# Side-chain replacements in a nanobody against a bacterial antitoxin protein

The target was a bacterial antitoxin Xre/MbcA/ParS-like toxin-binding domain-containing protein.

Target sequence: MINNAISDSLINNFLGLFTDTGEVKIEETRNFLSLSKVELASAFGLSQDQIREERMAAKTKERFAELATALEYVAETFDGDKTKTSFWLNTPNPNFGGATPKSLIIKGRYQKLLKFILAAKQGY

Starting nanobody, numbered sequentially along the chain: QVQLQESGGGLVQPGGSLRLSCAASGDVSSIGVIGWYRQSPGKQRELVATIWDDGSTDHVYSVKGRFTISRENAKNAWYLQMNSLKPEDTGVYYCHAVLKSGRTSWGQGTQVTVSS

All structures and changes in binding described here were computed predictions rather than measurements.

## Trial 1: Leu99 to Met

The binder's Leu99, in CDR3, hydrogen-bonded through its backbone to target Thr83. With Met there, predicted binding stayed about level, and Leu was retained. Met made the same bond, which probably depended little on the side chain.

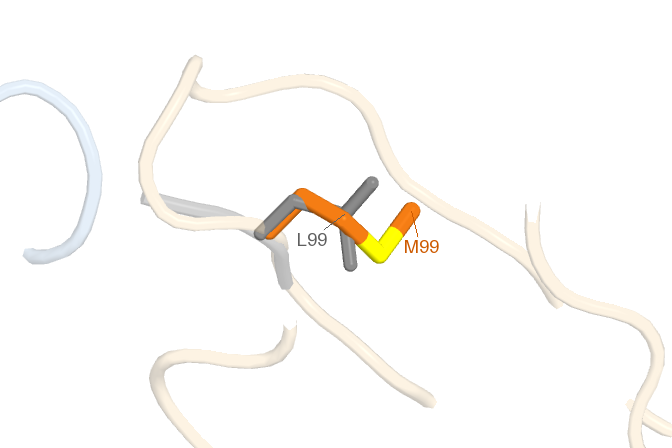
Leu99 to Met, with the old side chain gray and the new one orange; target residues, blue in other close-ups, are too distant to be drawn. Only one of the repeated predictions is pictured each time, with dashes for its possible hydrogen bonds; the text goes by what most predictions agree on, which may be fewer bonds.

## Trial 2: Thr104 to Ser

Thr104, also in CDR3, made a backbone hydrogen bond to Ser34 in a target loop. The Ser variant was predicted to bind more avidly and became the best design so far. The bond persisted, so the contacts did not explain the gain; perhaps losing the methyl group eased the local fit.

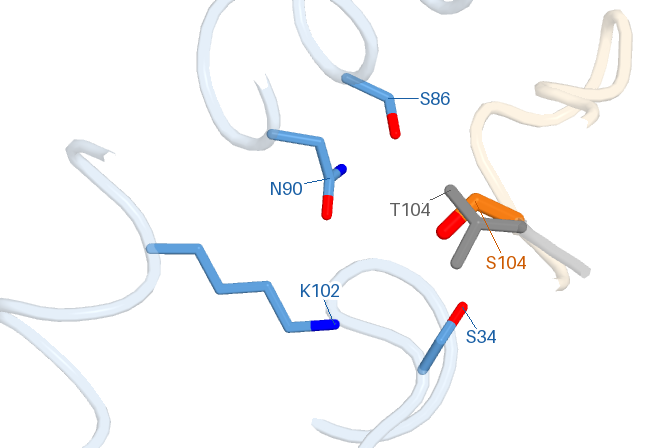
Thr104 to Ser, beside target Ser34, Ser86, Asn90 and Lys102.

## Trial 3: Ser104 to His

The new Ser104, with its backbone bond to target Ser34, was replaced by His. With His in place, predicted binding fell sharply, and Ser stayed. The binder could no longer be placed reliably on the target, possibly because the rigid ring needed too much room.

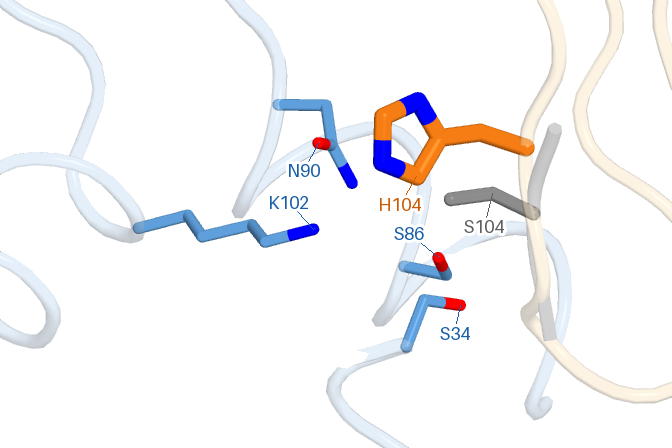
Ser104 to His, beside target Ser34, Ser86, Asn90 and Lys102.

## Trial 4: Trp52 to Ile

Trp52 in CDR2 lay against Thr83, Lys84 and Phe87 on a target helix. Replacing it with Ile hurt predicted binding badly, so Trp was kept. No trustworthy complex emerged. Ile is hydrophobic too, but probably could not cover the surface spanned by the broad indole.

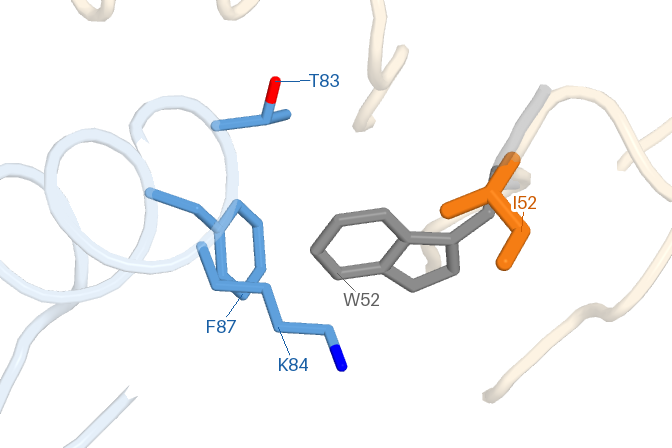
Trp52 to Ile, overlaid on the earlier pose, with target Thr83, Lys84 and Phe87.

## Trial 5: Arg103 to Pro

In the best design so far, Arg103 of CDR3 rested against target Asn31. Pro improved modelled binding and was carried forward. It only grazed target Asn31, Phe32 and Ser34, while the backbone bond to target Thr83 passed from binder Leu99 to Lys100. Since Pro restricts its own backbone, the gain may have come from a better loop shape.

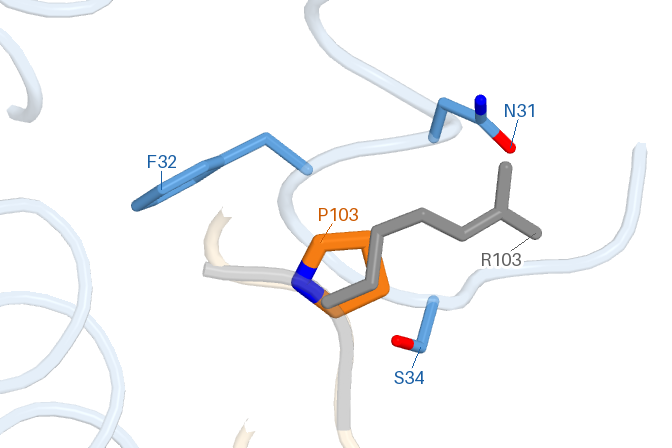
Arg103 to Pro, near target Asn31, Phe32 and Ser34.

## Trial 6: Ser29 to Phe

Ser29 in CDR1 had no consistent contact with the target. Phe here reduced predicted binding and was dropped. The ring found no steady partner either, leaving the loss unexplained by contacts.

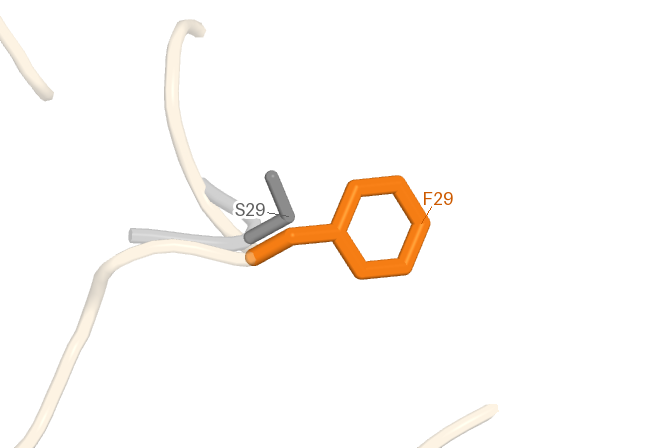
Ser29 to Phe, with no target residue near enough to draw.

## Trial 7: Ser104 to Thr

Binder Ser104, still bonded through its backbone to target Ser34, was returned to Thr. Computed binding dropped, and Ser was retained. The backbone bond survived and binder Pro103 settled against target Asn31, but framework Tyr37 lost a hydrogen bond to target Thr91. The extra methyl group may have shifted how the binder sat.

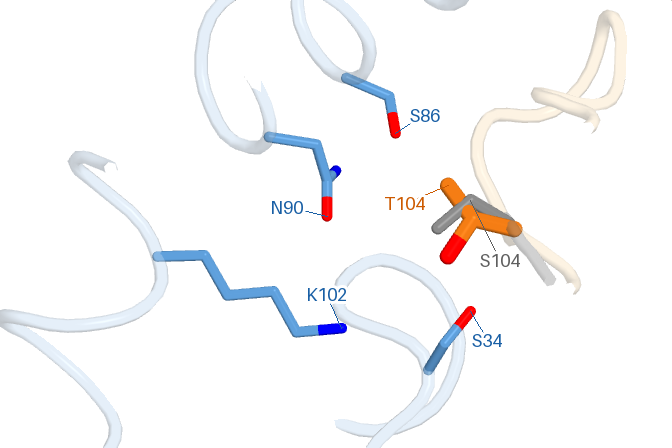
Ser104 to Thr, beside target Ser34, Ser86, Asn90 and Lys102.

## Trial 8: Val98 to Thr

Val98 in CDR3 nestled against target Thr83, Ser86 and Phe87. The Thr variant was expected to bind far less avidly than the best design so far and was discarded. Its position on the target was uncertain. Thr has nearly the shape of Val, so the likely cost was burying a hydroxyl beside the target's aromatic ring.

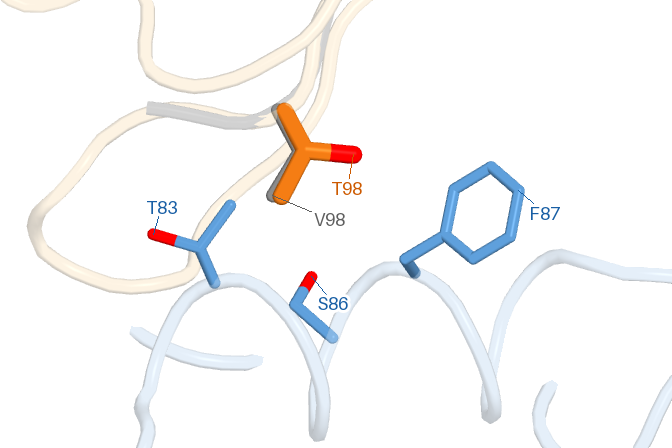
Val98 to Thr, overlaid on the earlier pose, with target Thr83, Ser86 and Phe87.

## Trial 9: Thr50 to Ser, Leu99 to Asp and Ser101 to Glu

Thr50 in CDR2 leaned on target Phe87. In CDR3, Leu99 brushed target Thr83, and Ser101 brushed target Phe32 and Lys82. With Ser, Asp and Glu in their respective places, predicted binding rose, and all three were carried forward.

Glu101 formed a salt bridge with target Lys82. Ser50 and Asp99 kept their predecessors' contacts, while binder Lys100 lost its backbone bond to target Thr83. The charge pair was a plausible source of the gain, but none of these replacements was tested alone.

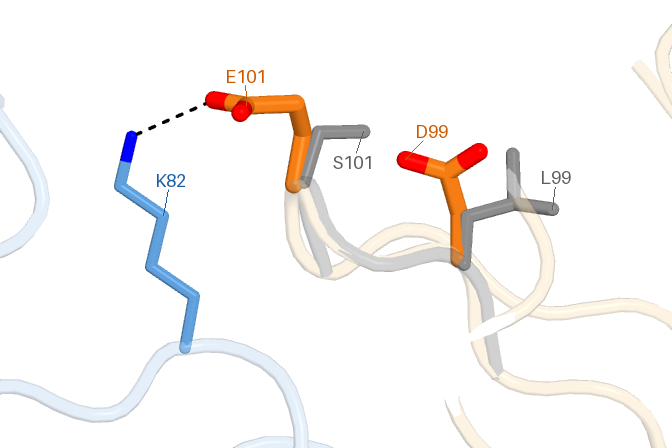
Ser101 to Glu and Leu99 to Asp, with target Lys82.

## Trial 10: Pro103 to Ala

Binder Pro103 lightly touched target Asn31, Phe32 and Ser34. Replacing it with Ala hurt computed binding, so Pro stayed. Ala grazed only Ser34, and binder Asp99 gained a backbone bond to target Thr83. A loss despite that new bond supported the idea that Pro helped by shaping the loop.

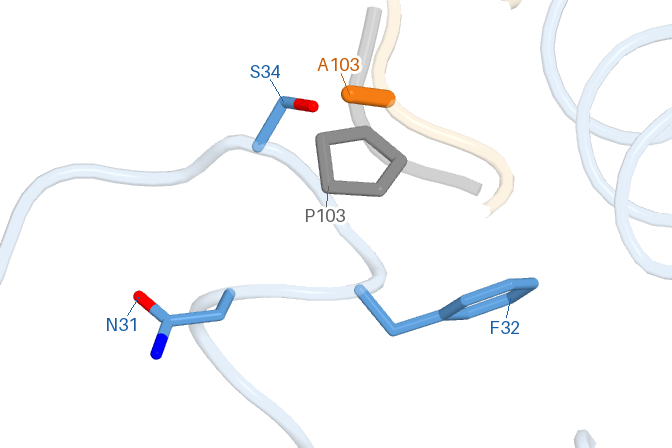
Pro103 to Ala, near target Asn31, Phe32 and Ser34.

## Trial 11: Ser50 to Glu, Trp52 to Ile and Ser104 to Asn

The binder's Ser50 contacted target Phe87, its Trp52 covered target Thr83, Lys84 and Phe87, and its Ser104 bonded to target Ser34. Together, the replacements severely impaired predicted binding, and none was kept. No dependable binding mode was found. Ile52 had been very damaging alone and may have sufficed, so Glu50 and Asn104 could not be judged.

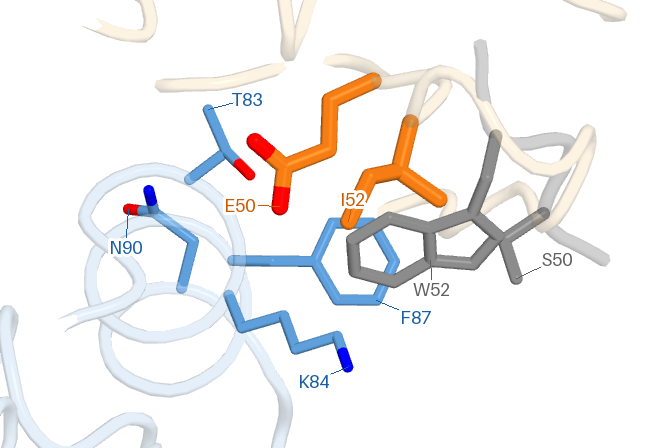
Trp52 to Ile and Ser50 to Glu, with target Thr83, Lys84, Phe87 and Asn90.

## Trial 12: Asp99 to Pro

Asp99 in CDR3 made only glancing contact with target Thr83. Pro here greatly reduced modelled binding and was rejected. The interface became uncertain. Leu, Met and Asp had all been accommodated, which pointed to the backbone: Pro lacks an amide hydrogen and may have distorted the loop beside binder Val98.

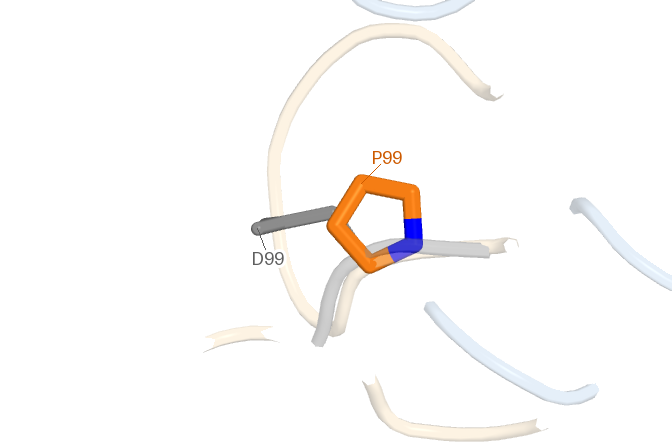
Asp99 to Pro, overlaid on the earlier pose, with no target residue near enough to draw.

## Trial 13: Val33 to Met

Val33 in CDR1 sat against target Thr83 and Phe87. Given Met instead, the binder's predicted affinity dropped steeply, and Val remained. There was no reliable complex to inspect, but the longer side chain probably overfilled a space suited to compact Val.

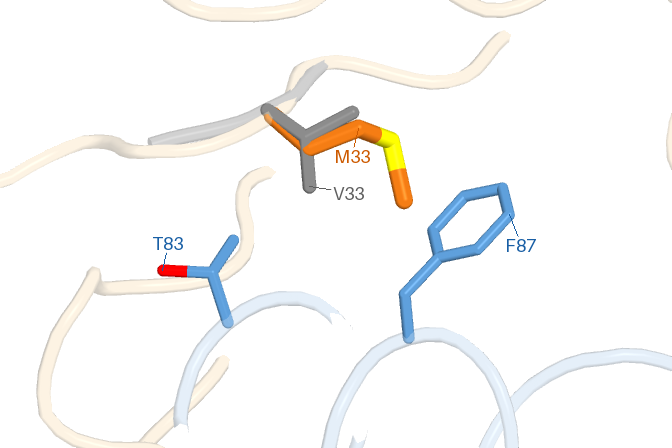
Val33 to Met, overlaid on the earlier pose, with target Thr83 and Phe87.

## Trial 14: His96 to Thr

His96, at the base of CDR3, pressed against target Asn90. The Thr variant was predicted to bind much more weakly than the best design so far and was set aside. It had no well-defined docking position. The short, branched side chain may have failed to reach Asn90 and left a gap.

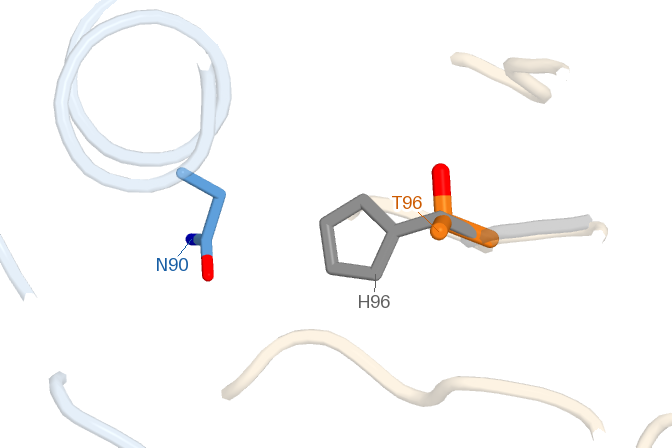
His96 to Thr, overlaid on the earlier pose, with target Asn90.

## Trial 15: Gly32 to Glu, Trp52 to Gly and Asp99 to Ser

Gly32 in CDR1 and Asp99 in CDR3 both skimmed target Thr83, while binder Trp52 lay across target Thr83, Lys84 and Phe87. With all three replaced, computed binding fell heavily, and the variant was dropped. No convincing interface remained. Removing the indole was a likely cause, though the other replacements may have contributed.

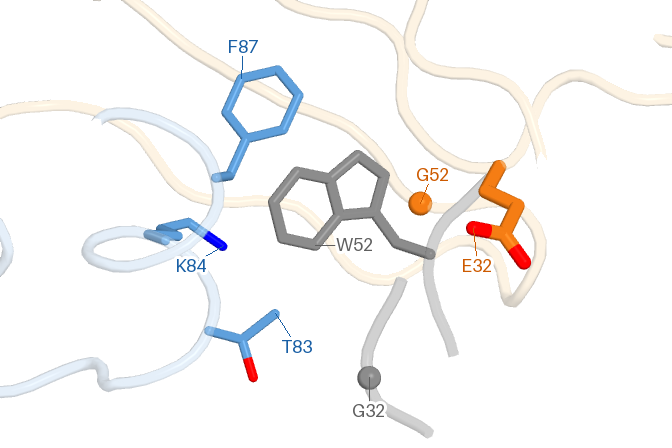
Trp52 to Gly and Gly32 to Glu, with target Thr83, Lys84 and Phe87.

## Trial 16: Asp58 to Arg, Pro103 to Arg and Ser104 to Glu

Asp58 in CDR2 had no steady target partner. In CDR3, Pro103 grazed target Asn31, Phe32 and Ser34, and Ser104 bonded to that same serine. The combination hurt predicted binding and was not kept.

Neither Arg made lasting contact. Glu104 exchanged the Ser34 bond for a hydrogen bond to target Asn90 and a salt bridge with target Lys102, and binder Asp99 gained a backbone bond to target Thr83. In the framework, Tyr37 left target Thr91 and Pro92 to bond with the backbone of Asn90, and Leu47 lost its contact with target Thr91. The new polar contacts apparently did not repay the loss of Pro103 and of framework packing, though the effects could not be separated.

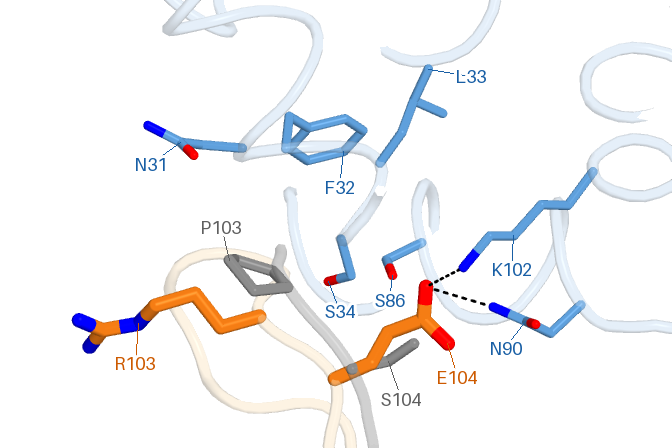
Ser104 to Glu and Pro103 to Arg, with target Asn31 through Ser34, Ser86, Asn90 and Lys102.

## Trial 17: Gly32 to Pro

Gly32 in CDR1 just reached target Thr83. Pro strongly impaired modelled binding, so Gly stayed. The variant could not be positioned with confidence. Gly permits backbone angles that Pro cannot adopt, so the replacement may have displaced the neighbouring binder Val33.

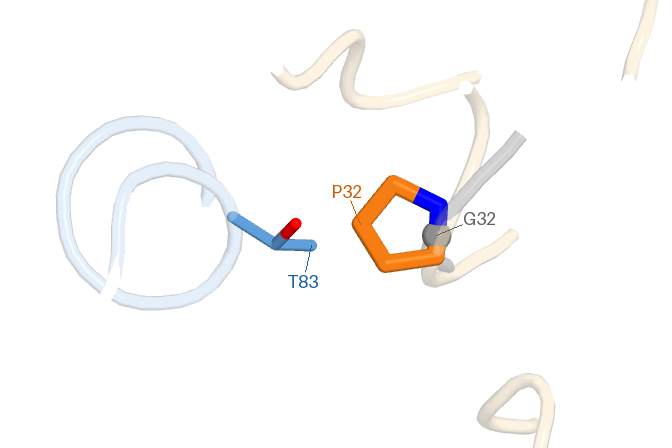
Gly32 to Pro, overlaid on the earlier pose, with target Thr83.

## Trial 18: Lys100 to Gln

Lys100 in CDR3 made marginal contact with target Lys82 and Thr83. Gln sharply reduced predicted binding, and Lys was retained. No reliable arrangement emerged, and the faint original contacts did not explain so large a loss.

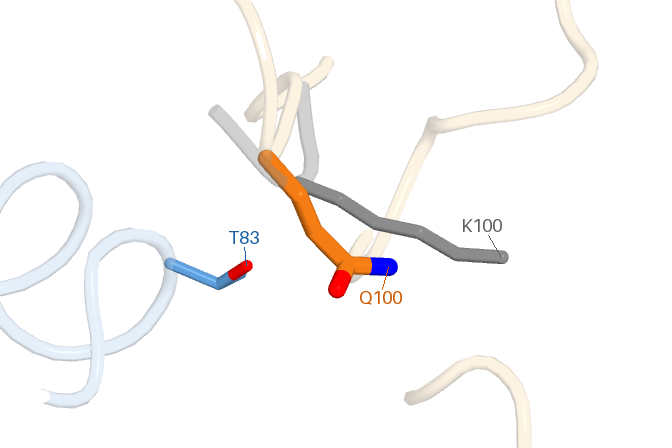
Lys100 to Gln, overlaid on the earlier pose, with target Thr83.

## Trial 19: Val33 to Asp, Ser50 to Tyr and Glu101 to Leu

The binder's Val33 touched target Thr83 and Phe87, its Ser50 met the same ring, and its Glu101 paired with target Lys82. With these replacements, predicted binding dropped far below that of the best design so far, and none was adopted. The bound geometry was unresolved. A buried charge at 33, crowding at 50 and loss of the salt bridge could each have contributed.

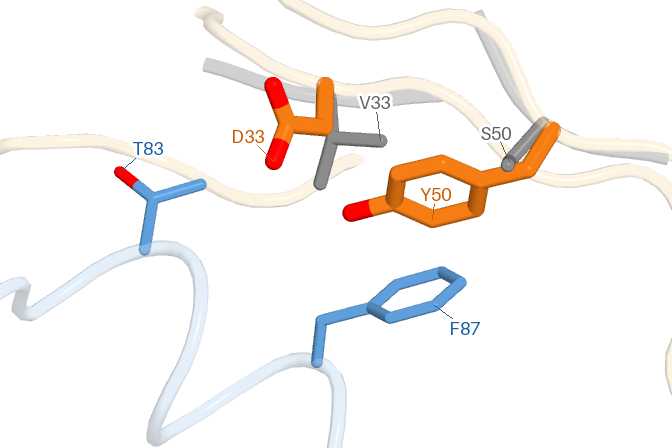
Val33 to Asp and Ser50 to Tyr, overlaid on the earlier pose, with target Thr83 and Phe87.

## The best design and what the predictions favored

The best design overall carried Thr50 to Ser, Leu99 to Asp, Ser101 to Glu, Arg103 to Pro and Thr104 to Ser. It was predicted to bind far better than the start, with a confidently modelled interface.

Final sequence: QVQLQESGGGLVQPGGSLRLSCAASGDVSSIGVIGWYRQSPGKQRELVASIWDDGSTDHVYSVKGRFTISRENAKNAWYLQMNSLKPEDTGVYYCHAVDKEGPSSWGQGTQVTVSS

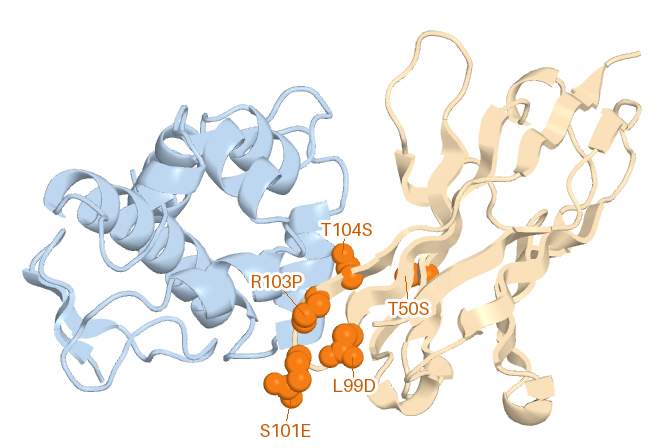
The final complex, with the target pale blue, the binder pale orange and the side chains that differ from the start as orange spheres.

The predictions favored a close fit around the target helix bearing Thr83, Phe87 and Asn90. On the binder, that meant compact, nonpolar Val at 33 and 98, broad aromatic Trp at 52, His at 96, and a small residue such as Ser at 50. Framework Tyr37, Gln44 and Leu47 extended the interface over target Thr91, Pro92 and Gly98, and the backbone of binder Gly102 bonded to target Ser86, though these binder positions were never varied.

In CDR3, the predictions favored Pro at 103, small Ser at 104 and retention of Lys100. Acidic Glu101 opposite target Lys82 was favored as part of a set with Ser50 and Asp99. They argued against Pro at binder positions 32 or 99, Phe at 29, His at 104, a longer side chain at 33, a polar one at 98, and smaller ones at 52 or 96.